# Side-chain swaps in a minibinder against dihydrofolate reductase

The target is dihydrofolate reductase from Sphingobacteriaceae.

Target sequence: MNDGNSSSPLGAEELNDRTEKPLQGLGLSIAVAVGENFAIGKNNQLLWHMPADLKFFKQTTSGHTVVMGRKTFDSVGRPLPNRRNIVITRDPSLKINGVEVVNSLDEALEITQAEEKPVFIVGGAEIYRQALPKTTTLYLTTIHQNFDADTFFPEIDRNEWKVISIEAHKANEKNKYDYTFEVLERI

Starting binder sequence: MKLPEGTFEKYAGNPPALFIFILHFLFMYTDEVSFEFIEELKKLLNAGDYDKLEERVNEYLKEYEEENQ

A model of the two together, with the target as the first chain:
């Protein structure tokens, strides 16, 4: 779990608003980094420092809208620069300078439905779980290590996804583990 | 720009998680961070010098913000 997503220190909050809106899934993307065991966090904290993944995340999401749960926002502490920031929380009194606050994923999708660029879901676990069925493109970083975690990205059925791009990299001086970037599109 | 208020309290008792958060924040909100600076911060963390660690990170963030204003 990297900063732009979840990181984690945070998993997603349980949200009660689970309405089905199939058309809102068009153009929806997820950006996520996972361990080999799909780990994304533990105790609402990050599991790794992988600057190559952070760079990939920044390059992928800059200029776009990012949507995250409250715990994920709190893990970074500030709006992500050069992006429209939307935070999902059930707290009706939350006001954050530079951030649009909504009460559900469906509300986030509603206020972004006119956007011509993909909207990115960037965590945490509950928001990923809700978003994945509605997502058409997955920007997936795999950190090739099993991590002790209490928070995980949902299992994906690789038969439902076409690999559009894949870049495998070896660990180096700055990146402790081997890592692979994939872009997957829903078939 | 500074680390979020209360960071060192939030991560009290968990130095590894504190360090990962600090590095994450630096890479997300500034540009590339030198290996030498990361090693300096790691030494401060390992020495338990959390006041100095906070000071050095916030100085770095302030300098970055001033240079990119």
């Amino acid at each position: 779990m990297n900063d732009g997503n979840s990181s984690s220190p945070l998993g997603a909050e349980e949200l009660n608003d689970r309405t089905e809106k199939p058309l809102q899934g068009l153009g929806l993307s997820i950006a996520v980094a996972v361990g080999e065991n799909f780990a994304i966090g533990k105790n609402n904290q990050l599991l790794w420092h992988m600057p190559a993944d952070l760079k990939f995340f920044k390059q992928t999401t800059s200029g776009h809208t990012v949507v995250m749960g409250r715990k994920t926002f709190d893990s970074v502490g500030r709006p992500l620069p050069n992006r429209r920031n939307i935070v999902i929380t059930r707290d009706p009194s939350l006001k954050i300078n530079g951030v649009e606050v909504v009460n559900s994923l469906d509300e986030a999708l509603e206020i972004t439905q006119a956007e011509e660029k993909p909207v990115f879901i960037v965590g945490g676990a509950e928001i990923y779980r809700q978003a994945l069925p509605k997502t058409t493109t997955l920007y997936l970083t795999t950190i090739h290590q099993n991590f002790d975690a209490d928070t995980f990205f949902p299992e994906i059925d690789r038969n439902e996804w076409k690999v559009i791009s894949i870049e495998a990299h070896k660990a180096n001086e700055k990146n402790k583990y081997d890592y692979t970037f994939e872009v997957l599109e829903r078939i | 720009m500074k680390l979020p208020e209360g960071t060192f309290e939030k991560y009290a008792g968990n130095p590894p998680a504190l360090f990962i958060f600090i590095l994450h924040f630096l890479f997300m909100y500034t540009d590339e961070v030198s290996f030498e600076f990361i090693e300096e911060l790691k030494k401060l963390l390992n020495a338990g010098d959390y006041d100095k660690l906070e000071e050095r990170v916030n100085e770095y963030l302030k300098e970055y913000e001033e240079e990119n204003q």

The structures described here, and every effect on binding, come from computation and have not been measured.

## F27→L

The F27→L variant's predicted affinity for the target decreases. In the starting design, F27 sits on the binder's second helix and rests against the target's H49, P51 and L54, while its backbone hydrogen-bonds to the target's K58. The leucine variant cannot be placed reliably, so its contacts are unknown. Leucine is hydrophobic but lacks a flat face, which suggests that a ring is better suited to lying against this histidine and proline.

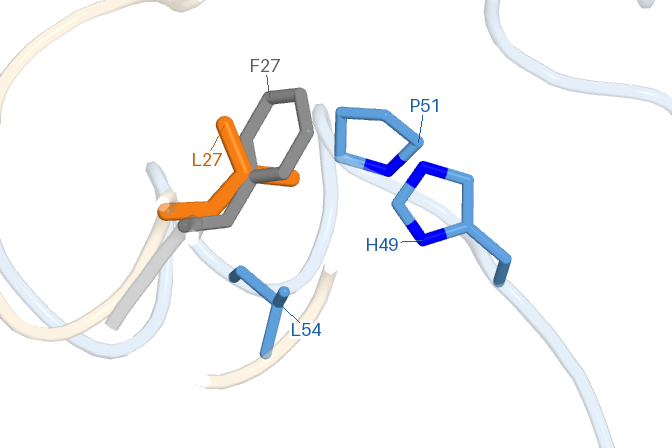
F27→L beside the target's H49, P51 and L54, with the old side chain in gray, the new one in orange and target residues in blue. Here and below, any dashes link polar atoms that lie close in one sampled model; a bond that most other predictions lack is treated as absent in the text.

## M28→N

Carrying M28→N, the binder forms a predicted interaction with the target that is far weaker than that of the starting design. M28, next along the helix, reaches the target's F57 and L80, and with asparagine no dependable binding arrangement emerges. A short polar amide is probably a poor replacement for a flexible, greasy chain among these nonpolar residues.

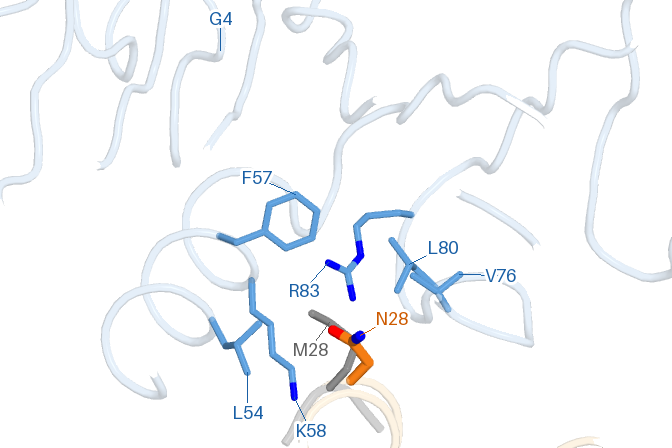
M28→N, with target residues including L54, F57, V76 and L80.

## Y29→R

With Y29→R, the modelled hold of the binder on the target loosens sharply. The binder's Y29 lies against the target's V76, R78, L80 and P81 and hydrogen-bonds to the backbone of R78. The arginine variant has no well-defined position on the target. Losing the ring and bringing a positive charge near the target's R78 could both contribute.

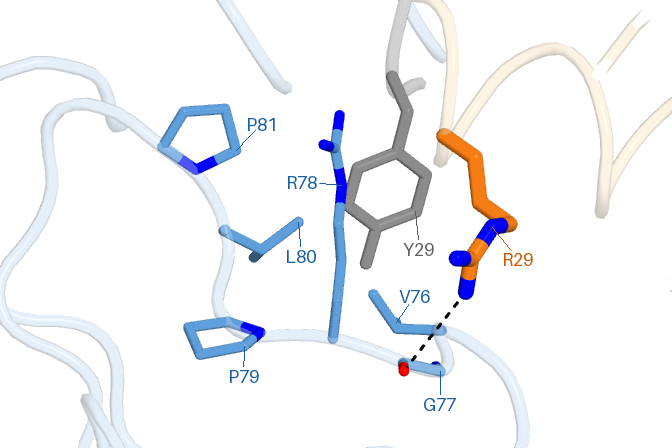
Y29→R beside the target's V76 through P81.

## F21→R

The F21→R variant's computed affinity for the target falls. F21, also on the binder's second helix, only grazes the target's L46, S75 and V76, yet replacing it leaves the binding arrangement uncertain. Such light contacts do not readily explain the loss. The phenyl ring may support the binder's own fold, or this edge of the site may be inhospitable to a charge.

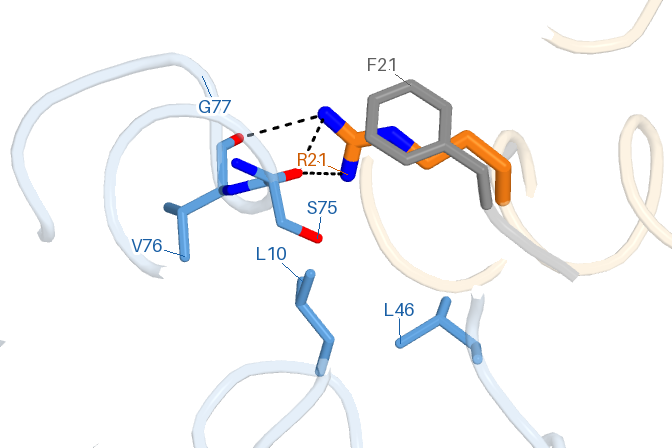
F21→R near the target's L46, S75, V76 and G77.

## F25→L

Carrying F25→L, the binder is predicted to interact with the target more weakly than the starting design does. The binder's F25 leans on the target's R78, whereas the leucine variant yields no trustworthy model of the complex. Aromatic rings can pair favorably with arginine through stacking and cation–π attraction, so leucine may give up something that hydrophobicity alone cannot supply.

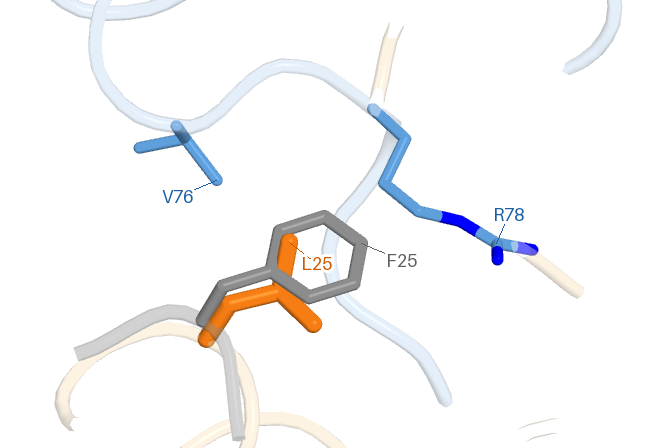
F25→L beside the target's V76 and R78.

## F27→H

With F27→H, the predicted hold of the binder on the target is essentially unchanged. Like phenylalanine, histidine meets the target's H49, P51 and L54 and keeps the backbone hydrogen bond to K58. The binder's I20 also comes to touch the target's H49. Set against the leucine result, this suggests that a flat ring matters here. The swap offers no clear gain, and F27 stays.

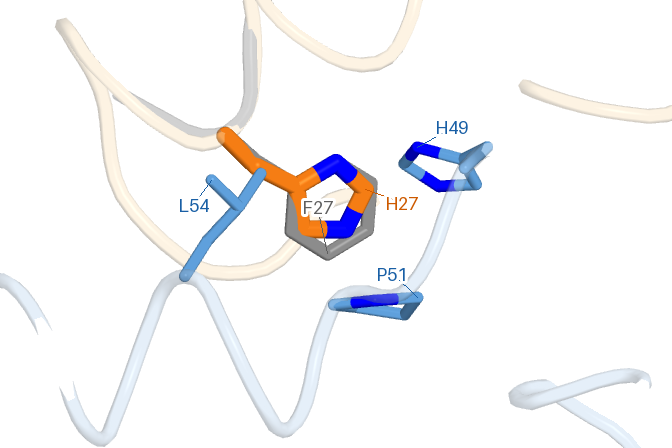
F27→H with the target's H49, P51 and L54.

## M28→S

The M28→S variant's predicted affinity for the target drops steeply. As with asparagine, the model cannot settle on how the binder sits. Serine is too small to fill the space that methionine occupies against the target's F57 and L80, which strengthens the inference that this position needs nonpolar bulk. The starting sequence remains the best design so far.

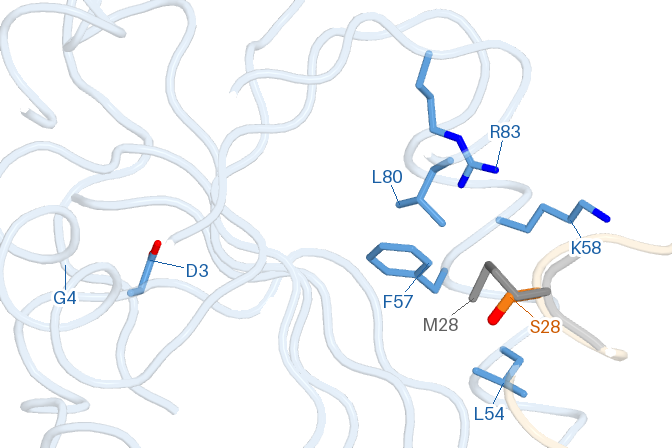
M28→S, with target residues including L54, F57, K58 and L80.

## H24→N and F35→D

Carrying H24→N and F35→D, the binder forms a predicted interaction that is stronger than that of the best design so far, and both swaps are carried forward. H24, on the binder's second helix, contacts the target's L46. Asparagine keeps that contact, adds the target's H49 and L54, and hydrogen-bonds to H49 and to the backbone of W48. Its compact amide, both donor and acceptor, appears well matched to this loop.

On the binder's third helix, F35 has no lasting contact with the target. Aspartate forms a salt bridge with the target's K174, although it also lies near the like-charged E173. The binder's P4 newly touches the target's G77. Because the swaps arrive together, this variant cannot apportion the gain between them.

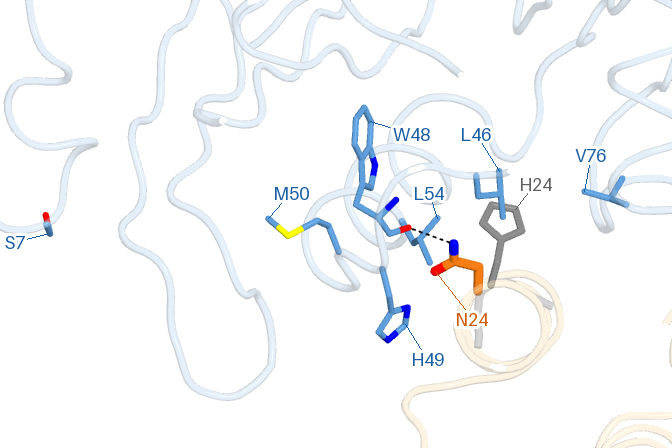
H24→N, with target residues including L46, W48, H49 and L54.

## F27→H

With F27→H, now made alongside N24 and D35, the computed hold of the binder on the target loosens. Histidine retains the target's P51 and L54 and the backbone bond to K58, and adds a hydrogen bond to the backbone of P51, but it loses phenylalanine's contact with H49. The binder's Y29 gains a hydrogen bond to the backbone of the target's V76, while a salt bridge from the binder's E32 to the target's K174 disappears.

The new hydrogen bonds apparently fail to repay these losses. A swap tolerated in one background can be costly in another, and F27 is kept.

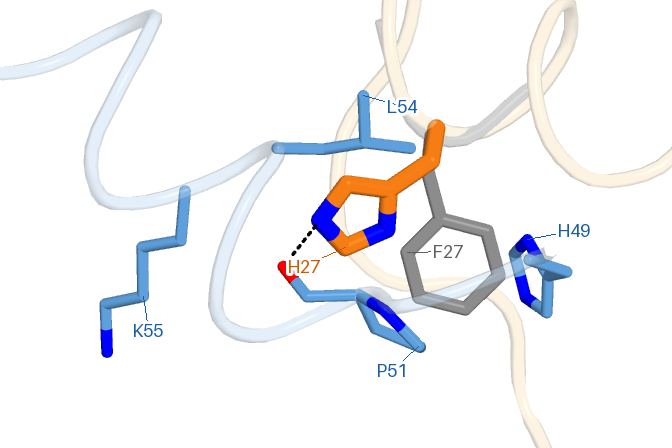
F27→H beside the target's H49, P51, L54 and K55.

## Y29→H

The Y29→H variant's predicted affinity for the target increases greatly, making it the best design so far. Histidine still lies against the target's R78 and L80, but it gives up tyrosine's contact with P81 and hydrogen-bonds to the backbone of V76 instead of R78.

Its neighbors adjust too. The binder's F21, F25 and M28 gain contacts with the target's S75, G77 and V76, respectively. M28 loses the target's F57 and K58, and the binder's E32 loses its salt bridge to K174. A plausible reading is that a smaller ring lets the helix settle against this stretch of the target while still offering a hydrogen bond, a fit that long, charged arginine would not provide.

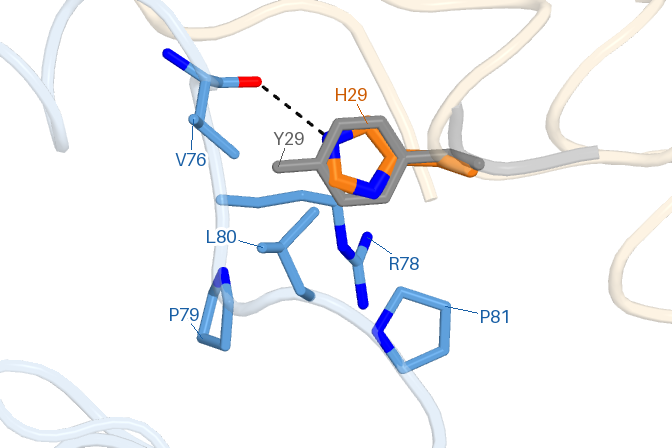
Y29→H with the target's V76, R78, P79, L80 and P81.

## M28→L

Carrying M28→L, the binder forms a predicted interaction that roughly matches that of the best design so far. Leucine preserves methionine's contacts with the target's L54, V76 and L80 and also reaches F57. The binder's F27 trades the target's H49 for K55 and K58. In contrast to asparagine and serine, a hydrophobic chain of similar size seems to serve here. With no clear advantage to the swap, M28 is retained.

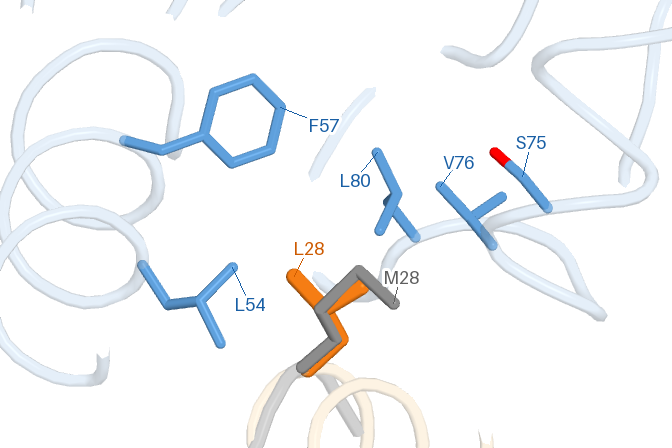
M28→L among the target's L54, F57, S75, V76 and L80.

## M1→Q and F21→R

With M1→Q and F21→R, the modelled hold of the binder on the target loosens greatly. At the binder's N-terminus, glutamine touches the target's R78 as methionine does. R21 keeps phenylalanine's contact with the target's S75 and adds a hydrogen bond to its backbone. The binder also gains a hydrogen bond from Y11 to the target's Q45 and a salt bridge from D31 to the target's K58.

However, the binder's N14 loses its hydrogen bond to Q45, and its I20 and N24 both lose contact with the target's L46. That lost packing may outweigh the polar gains. F21→R is suspect, given its earlier result alone, but a contribution from M1→Q cannot be excluded.

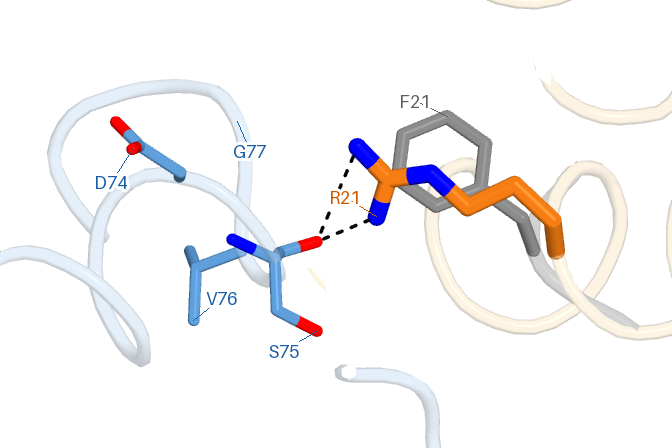
F21→R beside the target's D74, S75, V76 and G77.

## N24→H

The N24→H variant's predicted affinity for the target decreases sharply. The restored histidine meets the target's L46, H49 and L54 and hydrogen-bonds to H49 and the backbone of W48, just as asparagine does. The binder's M28 shifts from the target's V76 to F57, but the contacts hardly account for so large a loss. The smaller amide may simply fit with better geometry. This reversal shows that N24 matters in the current design, while leaving the value of D35 unresolved.

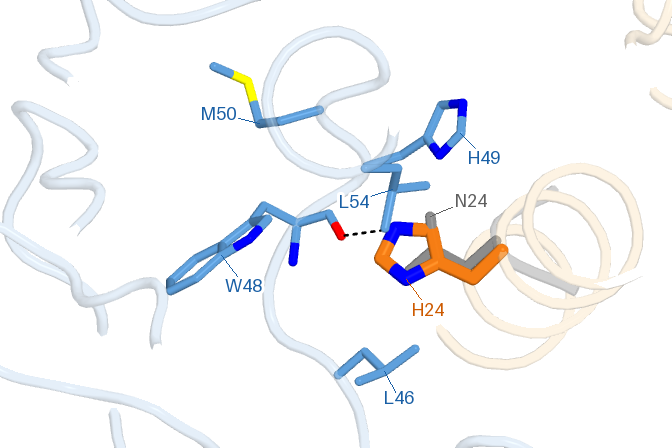
N24→H with the target's L46, W48, H49, M50 and L54.

## F27→M and M28→K

Carrying F27→M and M28→K, the binder is expected to interact far more weakly than the best design so far, and no reliable placement is found. One swap removes the ring that covers the target's H49, P51 and L54. The other puts a charge where methionine meets the target's L54, V76 and L80. Both run against the preferences inferred earlier, and their effects cannot be separated.

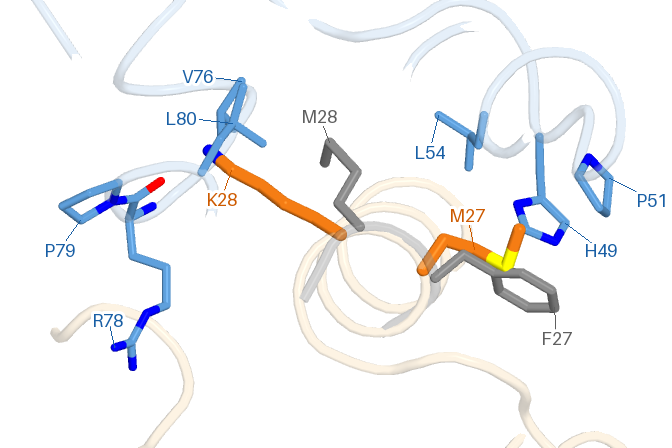
F27→M and M28→K laid onto the earlier design's pose, with target residues including H49, P51, L54, V76 and L80.

## K2→E

With K2→E, the predicted hold of the binder on the target stays about the same. K2, in the binder's N-terminal loop, only brushes the target's R78, and glutamate makes no persistent contact. Reversing the charge near an arginine might seem attractive, but this position is probably too loosely engaged to benefit. The swap is not adopted.

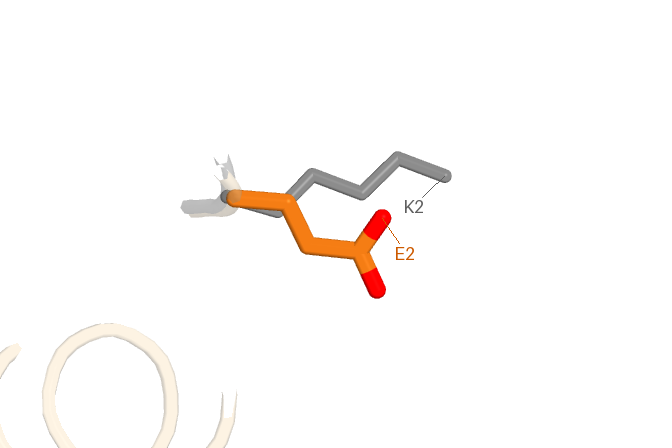
K2→E, with no target residue close enough to be drawn.

## F25→Y and M28→L

The F25→Y and M28→L variant's computed affinity for the target is roughly maintained. Tyrosine lies against the target's G77 and R78 as phenylalanine does. L28 keeps the target's L54 and L80 but exchanges V76 for F57. The binder's F27 again trades the target's H49 for K55 and K58, and the salt bridge from the binder's E32 to K174 returns. Since M28→L alone changes little, tyrosine appears tolerated, consistent with a preference for a ring at position 25. Neither swap is kept.

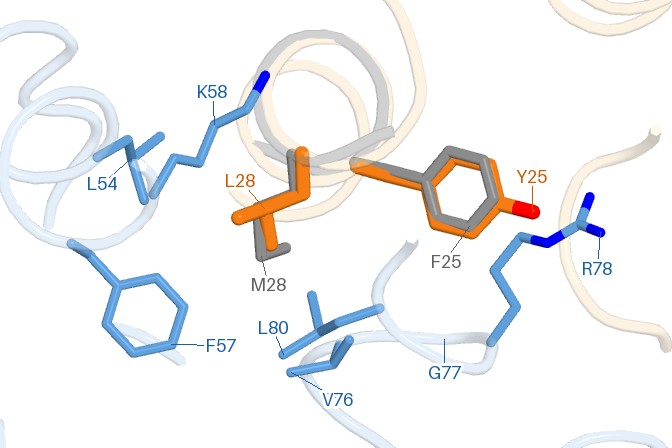
F25→Y and M28→L, with target residues including L54, F57, G77, R78 and L80.

## F19→E

Carrying F19→E, the binder forms a predicted interaction that is stronger than that of the best design so far, and the swap is kept. Position 19 lies on the binder's second helix, but neither phenylalanine nor glutamate touches the target consistently, so contacts do not explain the gain. A charged side chain may suit the binder's surface better or improve longer-range electrostatics.

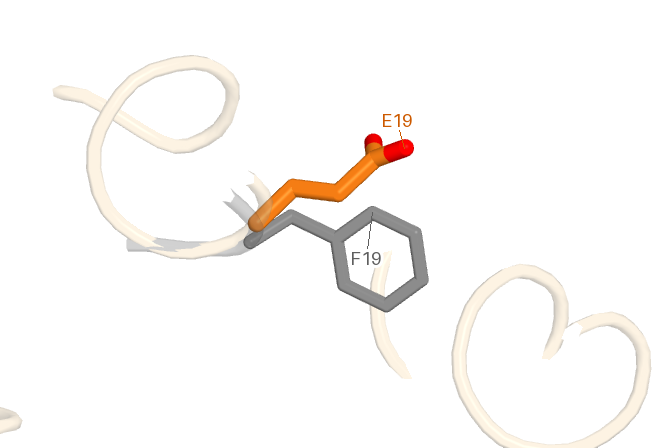
F19→E, with no target residue close enough to be drawn.

## The final design

The best design overall combines F19→E, H24→N, Y29→H and F35→D. It is predicted to bind far better than the starting design, and its interface is modelled with confidence.

Final binder sequence: MKLPEGTFEKYAGNPPALEIFILNFLFMHTDEVSDEFIEELKKLLNAGDYDKLEERVNEYLKEYEEENQ

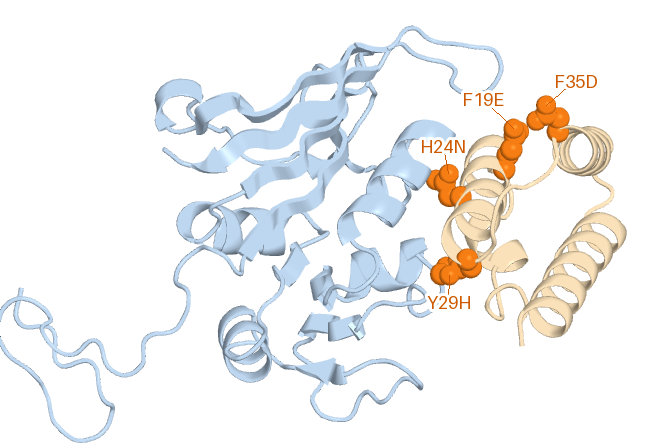
The whole final complex, with the target in pale blue, the binder in pale orange and the side chains that differ from the start as orange spheres.

## What the target wants from a binder

The predictions favor an interface carried by the binder's second helix, with a small hydrogen-bonding residue on either side of a hydrophobic center. Asparagine is preferred at position 24, bonding to the target's H49 and the backbone of W48. Histidine is preferred at position 29, bonding to the backbone of the target's V76 and lying against R78 and L80.

Between them, position 25 favors phenylalanine or tyrosine against the target's G77 and R78. Position 27 does most consistently well with phenylalanine over the target's H49, P51 and L54, and position 28 calls for methionine or leucine near the target's V76 and L80. The binder's I20, F21 and L23 extend the packing, and the backbones of its F27 and T30 bond to the target's K58. Further out, glutamate is favored at position 19, while D35 pairs with the target's K174 but is never tested alone.

The predictions argue against small polar residues at position 28, and probably lysine too. They also disfavor leucine at 25 or 27, arginine at 21 or 29, and histidine at 24. Added hydrogen bonds and salt bridges do not by themselves improve predicted binding, particularly when packing against the target's L46 or H49 is lost along the way.